# Shaping a minibinder against an ArsR-type protein from Facklamia hominis

The starting design is a 65-residue helical minibinder, rich in acidic side chains, that finds no well-defined position on its target. That target is an HTH arsR-type domain-containing protein from Facklamia hominis, possibly represented here by a single domain. Every structure and every verdict on binding below is computed, not measured.

Target sequence: MTNYTCYDDQEIKNEQEKVDQFLQSKQLCKKVNIFKLLGDLNRIKIIELLANYDKLCVYEISRLINASVATTSHHLIALKNNHLIGSKKEGKHVLYFLEDPKVIQVLRLAAQLGTYKN

Starting binder: DFDFNMTDEELSDFASRGIEILEDGDASDDEVERFFEALMKLEDGDDDGFYEALEILLEIVERNQ

Structure prediction before any mutation:
């Protein structure tokens, strides 16, 4: 068996520059922002709908998730601003579609996260 | 007051056009929240919501001319 000894204060300071490089990176903030975005049931429902339908307008989405047009639209701009969904005008209507399918894999793994035997 | 009547489809189209304007105009978080609060009023039957929503969109359009 090996005996563990903690880093002393000087050893911590020596590691600090390397640790700060990955703990203070913009990539951590980006991860936090994505998970905050996905932490809403209606936004997840919208993503799931758009994974199963080619494109939908706000009215169709609002009816299918049973939410108001205003609430649905608020979620759509949030998802669009973060590049998870896109939109295009077809005739008089704006249609929304899933733009980054990687989000489906994130949701799949999230559903599996924290399941383990004692 | 004018009899203002908007179908659910017209409200949906208005909301989507509003989203485009907010996005293209780089609307602040505060402007986005105010727009959707106004939409909520409109959807609840308060016609002031329509004029409040339009005011926000017009401010954005005008500053980008």
């Amino acid at each position: 068996m090996t005996n563990y000894t903690c880093y002393d204060d000087q050893e911590i300071k020596n590691e600090q520059e390397k640790v700060d490089q990955f703990l203070q990176s913009k990539q951590l903030c980006k991860k936090v922002n994505i998970f905050k975005l996905l932490g809403d049931l209606n936004r997840i429902k919208i993503i799931e709908l758009l994974a199963n339908y080619d494109k939908l307008c706000v009215y169709e989405i609002s009816r299918l998730i049973n939410a108001s047009v205003a609430t649905t639209s608020h979620h759509l701009i949030a998802l669009k601003n973060n590049h998870l969904i896109g939109s295009k005008k077809e005739g008089k209507h704006v249609l929304y579609f899933l733009e980054d399918p990687k989000v489906i894999q994130v949701l799949r793994l999230a559903a599996q996260l924290g399941t383990y035997k004692n | 007051d004018f009899d203002f009547n908007m179908t659910d489809e017209e409200l949906s189209d208005f909301a989507s056009r509003g989203i485009e304007i907010l996005e293209d105009g780089d609307a602040s978080d505060d402007e986005v929240e105010r727009f959707f609060e106004a939409l909520m009023k409109l959807e609840d039957g308060d016609d002031d919501g329509f004029y409040e929503a339009l005011e926000i969109l017009l401010e954005i359009v005008e500053r980008n001319q």

Each variant is made from the best design so far and compared with it. All changes are to the binder.

## The first helix and its surroundings

The first variant combines S12F, D13T and E20Y, all in the binder's first helix, and is predicted to bind worse than the start. It adds two aromatic rings and removes two negative charges. Neither design settles into a reliable pose, so there are no contacts to explain the difference.

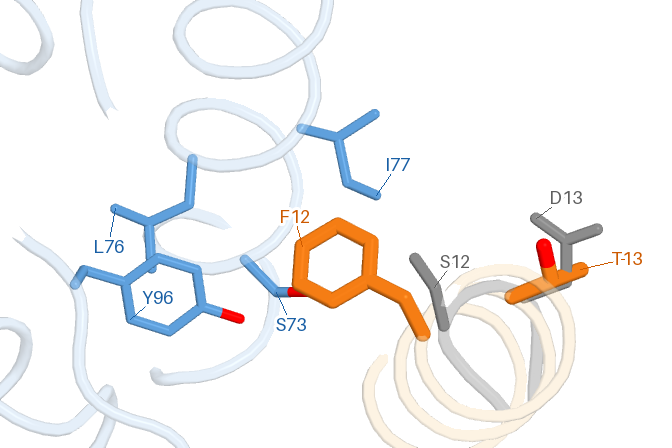
S12F and D13T near target S73, L76, I77 and Y96, with the old binder laid onto the new pose; old side chains are gray, new ones orange and target residues blue. These views use one predicted model apiece and draw its polar contacts as dashes; the description keeps to bonds found in a majority of the models.

With D8L, near the beginning of the same helix, predicted affinity increases. The binder now takes a definite position, with L8 resting against the target's Y59. Aspartate is costly to bury, whereas leucine can cover an aromatic ring, and this hydrophobic contact plausibly anchors the helix. D8L is carried forward.

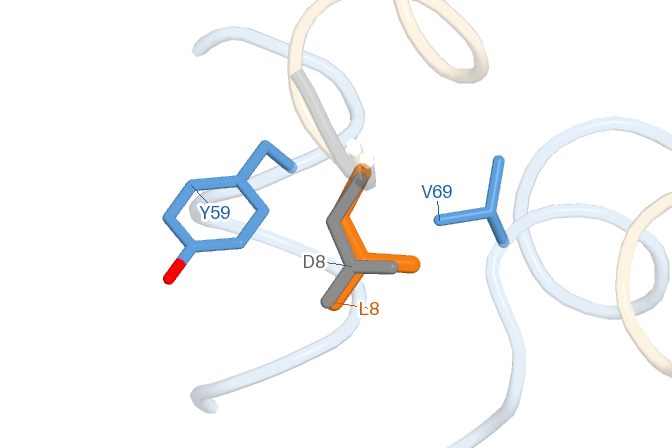
D8L beside target Y59 and V69.

The combination of E23D, F36Y and M40F is predicted to be very damaging. Before the changes, E23 lies against the target's I77 and forms a salt bridge with K80. On the binder's second helix, F36 covers target S73, H74 and I77, while M40 meets A70. The variant loses its defined pose. A shorter acid, an added hydroxyl and a rigid ring could each disturb the fit, and their effects cannot be separated.

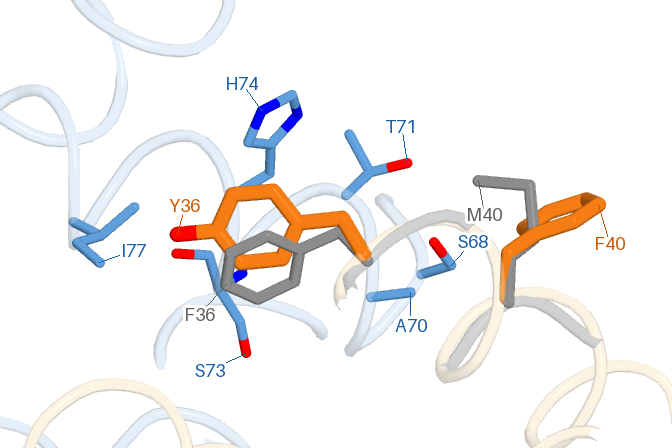
F36Y and M40F near target A70, S73, H74 and I77, with the variant laid onto the earlier pose.

L8F is predicted to impair binding. Leucine was in contact with the target's Y59, but with phenylalanine the binder can no longer be placed reliably. Both side chains are hydrophobic, so shape probably matters here, with a broad, flat ring fitting less well than a branched chain.

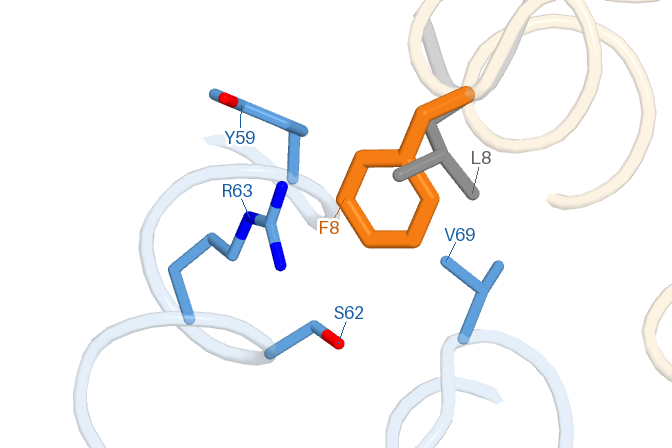
L8F among target Y59, S62, R63 and V69.

V32Q, in the second helix, is predicted to be tolerated, with no real gain or loss. Valine only grazes the target's H74 and I77, and glutamine just as lightly brushes I77 and N81. At this stage the position seems to contribute little, and valine stays.

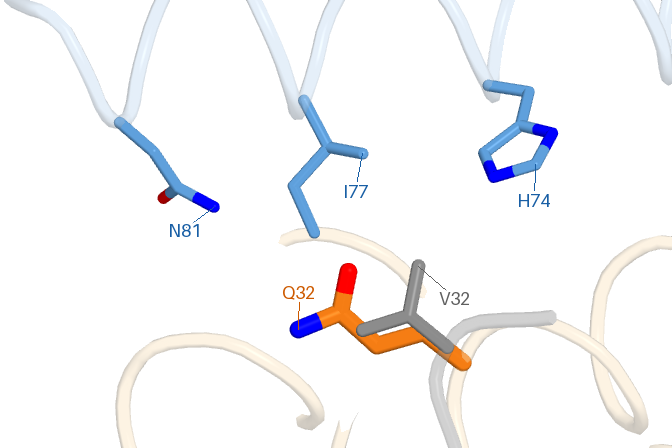
V32Q near target H74, I77 and N81.

Together, S12V, A15L and F36Q are predicted to bind far worse. S12 had been touching target V58 and Y59 and hydrogen bonding to the Y59 backbone, while A15 only skimmed V69 and S73. The variant enlarges both and replaces the ring that covered S73, H74 and I77 with a polar chain. No dependable pose remains, perhaps through crowding, lost hydrophobic cover or both.

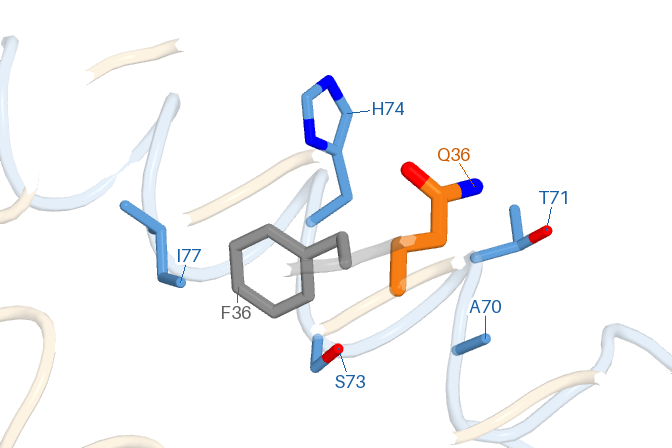
F36Q facing target A70, S73, H74 and I77.

S12G brings a large increase in predicted affinity. Serine's hydrogen bond to the target's Y59 backbone disappears, and glycine makes only faint contact with V58 and V69. However, the binder's E9 now reaches Y59. Glycine usually costs helix stability, but having no side chain may let this helix sit closer to the target. That would fit the poor showing of the variants with phenylalanine or valine here, though both carried other changes. S12G is kept.

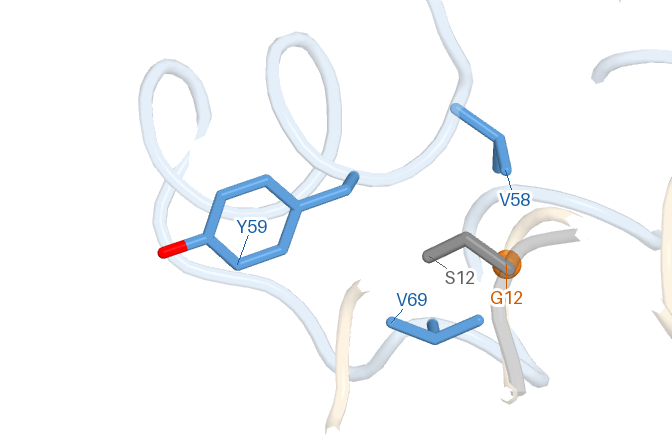
S12G opposite target V58, Y59 and V69.

## Polar contacts along both helices

A variant with E9M, A15F and E43S scores far below the best design so far. E9 had lain against the target's Y59 and H93, hydrogen bonding to the histidine. E43 had nestled against S68 and V69, hydrogen bonding to the backbone of V69 and A70. Methionine cannot replace the first bond, and serine is probably too short for the others. With a bulky ring also added at position 15, the pose becomes uncertain, and no single change can be blamed.

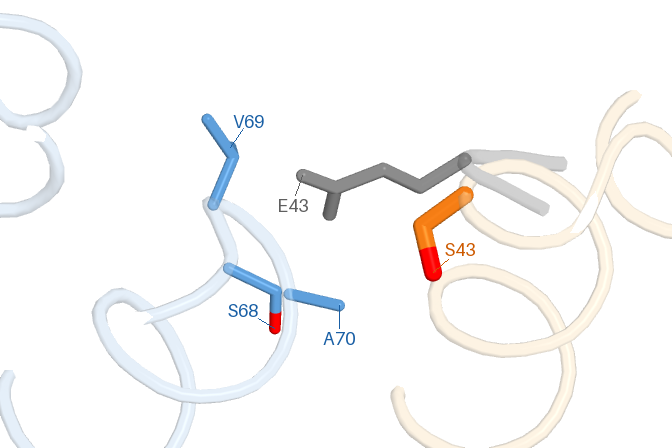
E43S near target S68, V69 and A70, with the variant laid onto the earlier pose.

Combining E9M with E23Q and L39F is predicted to impair binding severely. M9 keeps the contact with the target's Y59 but loses H93. Q23 exchanges the K80 salt bridge for hydrogen bonds to K80 and N81, and lets go of I77. F39 touches V69 as well as the A70 that leucine reached. Elsewhere, binder V32 gains I77, but F36 loses it and L11 loses V69. These scattered shifts suggest a less snug fit, which even the easing of a like-charge encounter between binder R17 and target K89 does not offset.

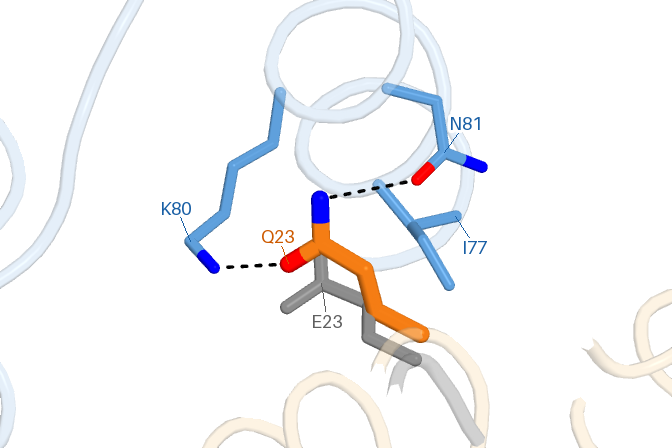
E23Q beside target I77, K80 and N81.

The trio D24E, E33D and L39V is predicted to improve binding. Position 24 makes no consistent target contact either way, D33 keeps the hydrogen bond to target H74, and V39 still meets A70. What is new is a firmer contact between binder V32 and target I77. Shorter side chains at 33 and 39 may let the second helix settle closer, but the credit cannot be divided. All three changes are carried forward.

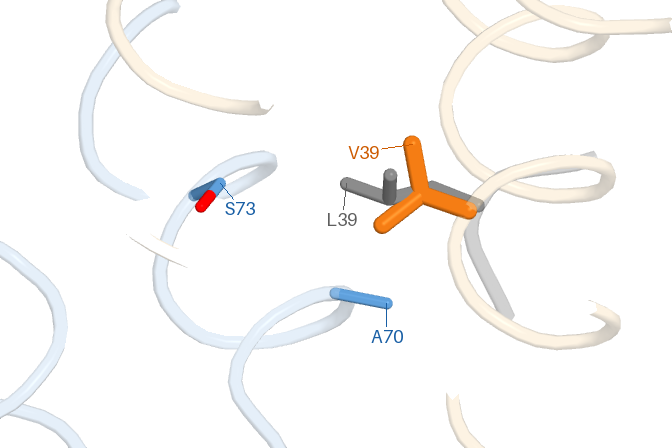
L39V next to target A70 and S73.

With L8F, S16Q and E20Y together, predicted affinity decreases sharply and the pose is no longer trustworthy. L8 had covered the target's Y59. S16 had fitted against V94 and Y96 on a target strand, hydrogen bonding to Y96, while E20 lightly touched V94. All three replacements are larger, so crowding is plausible. L8F was already unfavorable alone in an earlier design, leaving the roles of the other two unclear.

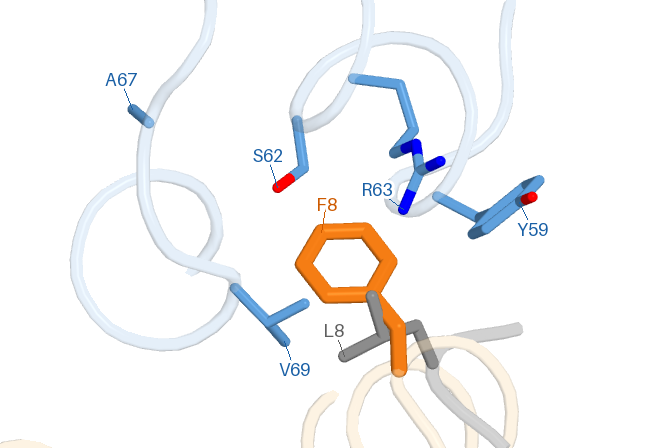
L8F surrounded by target Y59, S62, R63, A67 and V69.

E23L is predicted to be advantageous. It gives up the salt bridge to the target's K80, yet leucine stays against I77 and K80 and also reaches N81. Exposed salt bridges often contribute little because water competes for both charges, while leucine can shield isoleucine and the hydrocarbon stem of lysine. Nonpolar cover seems to matter more here, consistent with the weak variants carrying aspartate or glutamine. L23 joins the best design so far.

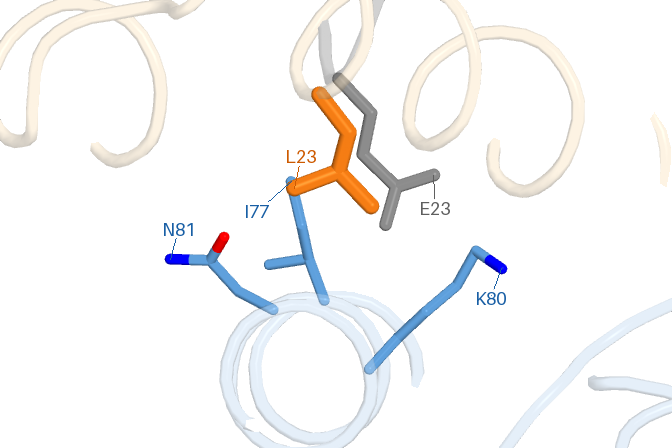
E23L against target I77, K80 and N81.

## The edges of the interface

R17E leaves predicted affinity about the same. Arginine sits near the like-charged target K89 but hydrogen bonds to the backbone of K92. Glutamate forms a salt bridge with K89 and loses that backbone bond. The two effects may cancel, and R17 remains.

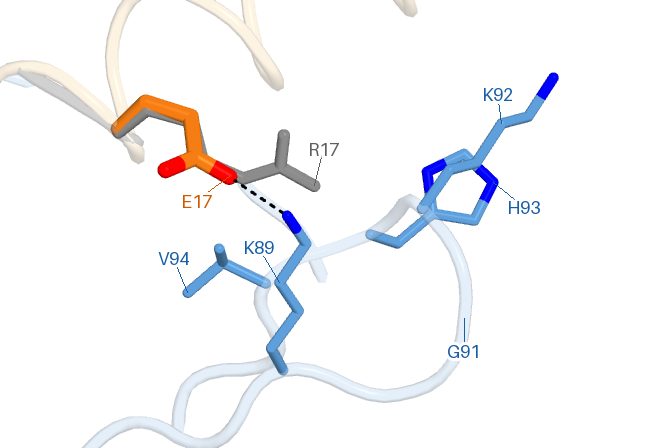
R17E near target K89, K92, H93 and V94.

F4V, in the loop before the first helix, scores about level with the best design so far. Neither side chain has a lasting contact with the target, which probably explains the indifference. Binder R17 picks up a contact with target K89 to no evident benefit, and the change is not kept.

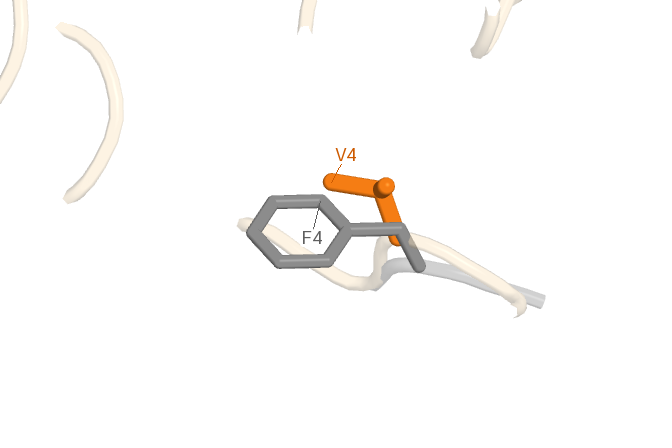
F4V, with no target residue close enough to be drawn.

## Side chains facing the target's I77

F36L is predicted to bind worse. Leucine still touches the target's S73 and H74 but no longer reaches I77. On the first helix, E9 also loses its hydrogen bond to H93, and S16 loses its hold on Y96. The phenyl ring therefore appears both to fill its own site and to help position the rest of the binder.

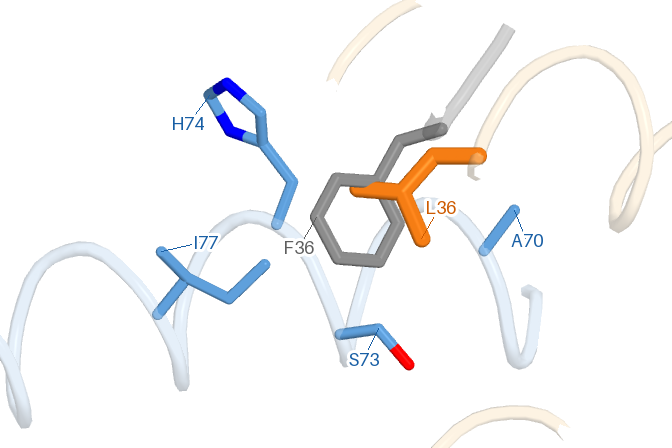
F36L facing target A70, S73, H74 and I77.

Predicted affinity decreases with V32L. Valine by now sits firmly against the target's I77, whereas the larger leucine only brushes H74 and I77. The neutral glutamine variant came before this contact had formed, so valine's compact shape may have become useful as the interface developed. It stays.

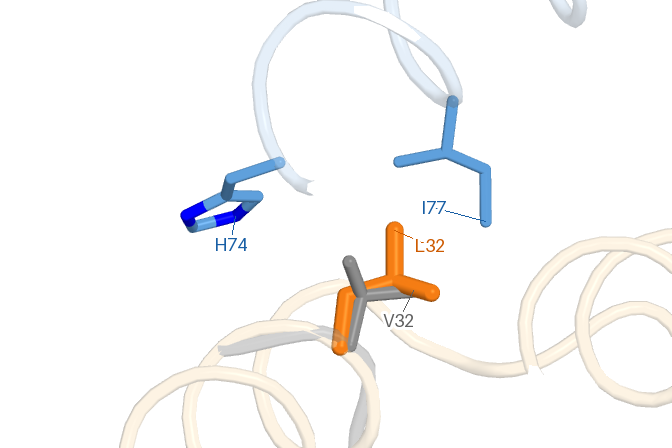
V32L near target H74 and I77.

L22N, in the first helix, is predicted to be highly damaging. Asparagine still touches the target's I77, as leucine did, but farther away binder L8 parts from V69 and S16 no longer rests against Y96. The local contacts do not explain so large a drop. A polar amide may suit this hydrophobic spot poorly, and asparagine's low helix preference could unsettle the whole helix.

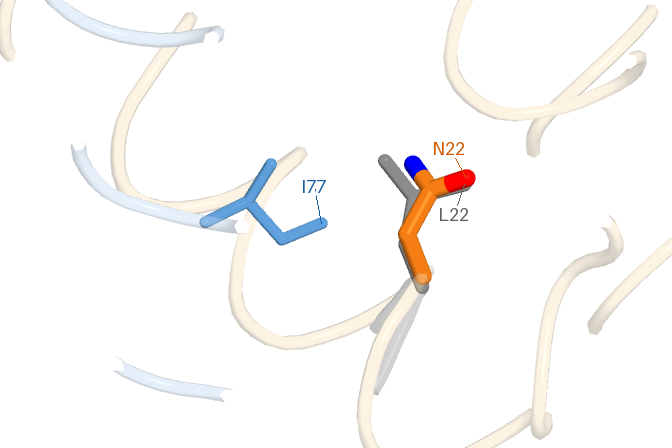
L22N beside target I77.

## The assembled interface

The best design overall carries D8L, S12G, E23L, D24E, E33D and L39V. It has a confidently modelled interface and is predicted to bind far better than the start.

Final binder: DFDFNMTLEELGDFASRGIEILLEGDASDDEVDRFFEAVMKLEDGDDDGFYEALEILLEIVERNQ

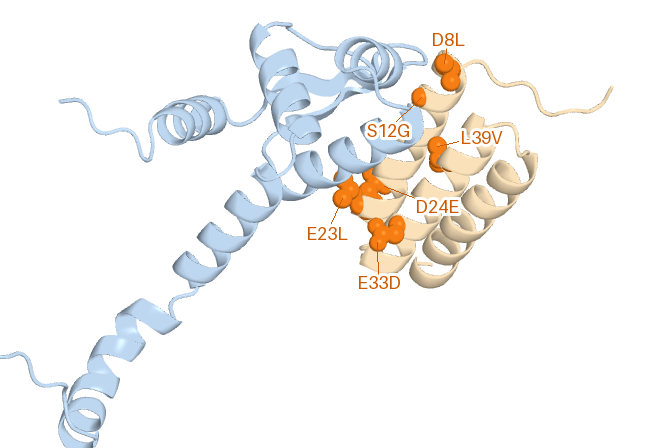
The whole final complex, with the target pale blue, the binder pale orange and side chains that differ from the start shown as orange spheres.

## What this target wants from a binder

The predictions favor two helices covering two hydrophobic patches. At the target's Y59 and V69, they favor leucine at binder position 8, supported by L11, and glycine at 12, where there seems to be little room. Around the target's I77, they favor a nonpolar cluster of L22, L23, compact V32 and aromatic F36, with I19 alongside. V39 and M40 cover the target's A70.

Polar side chains complete the modelled interface. Binder E9 and D13 hydrogen bond to target H93, S16 to Y96, E20 to S87, D33 to H74, and E43 to the backbone of V69 and A70. None of these positions was changed alone, so their individual worth is uncertain. Positions 4 and 17 tolerate the substitutions tried.

The predictions argue against phenylalanine at 8, asparagine at 22, and leucine at 32 or 36. Extra bulk at 12, 15, 16 and 39 also looks risky, though it was only tried alongside other changes. Overall, they favor a close, well-shaped fit, even at the cost of a hydrogen bond or a salt bridge.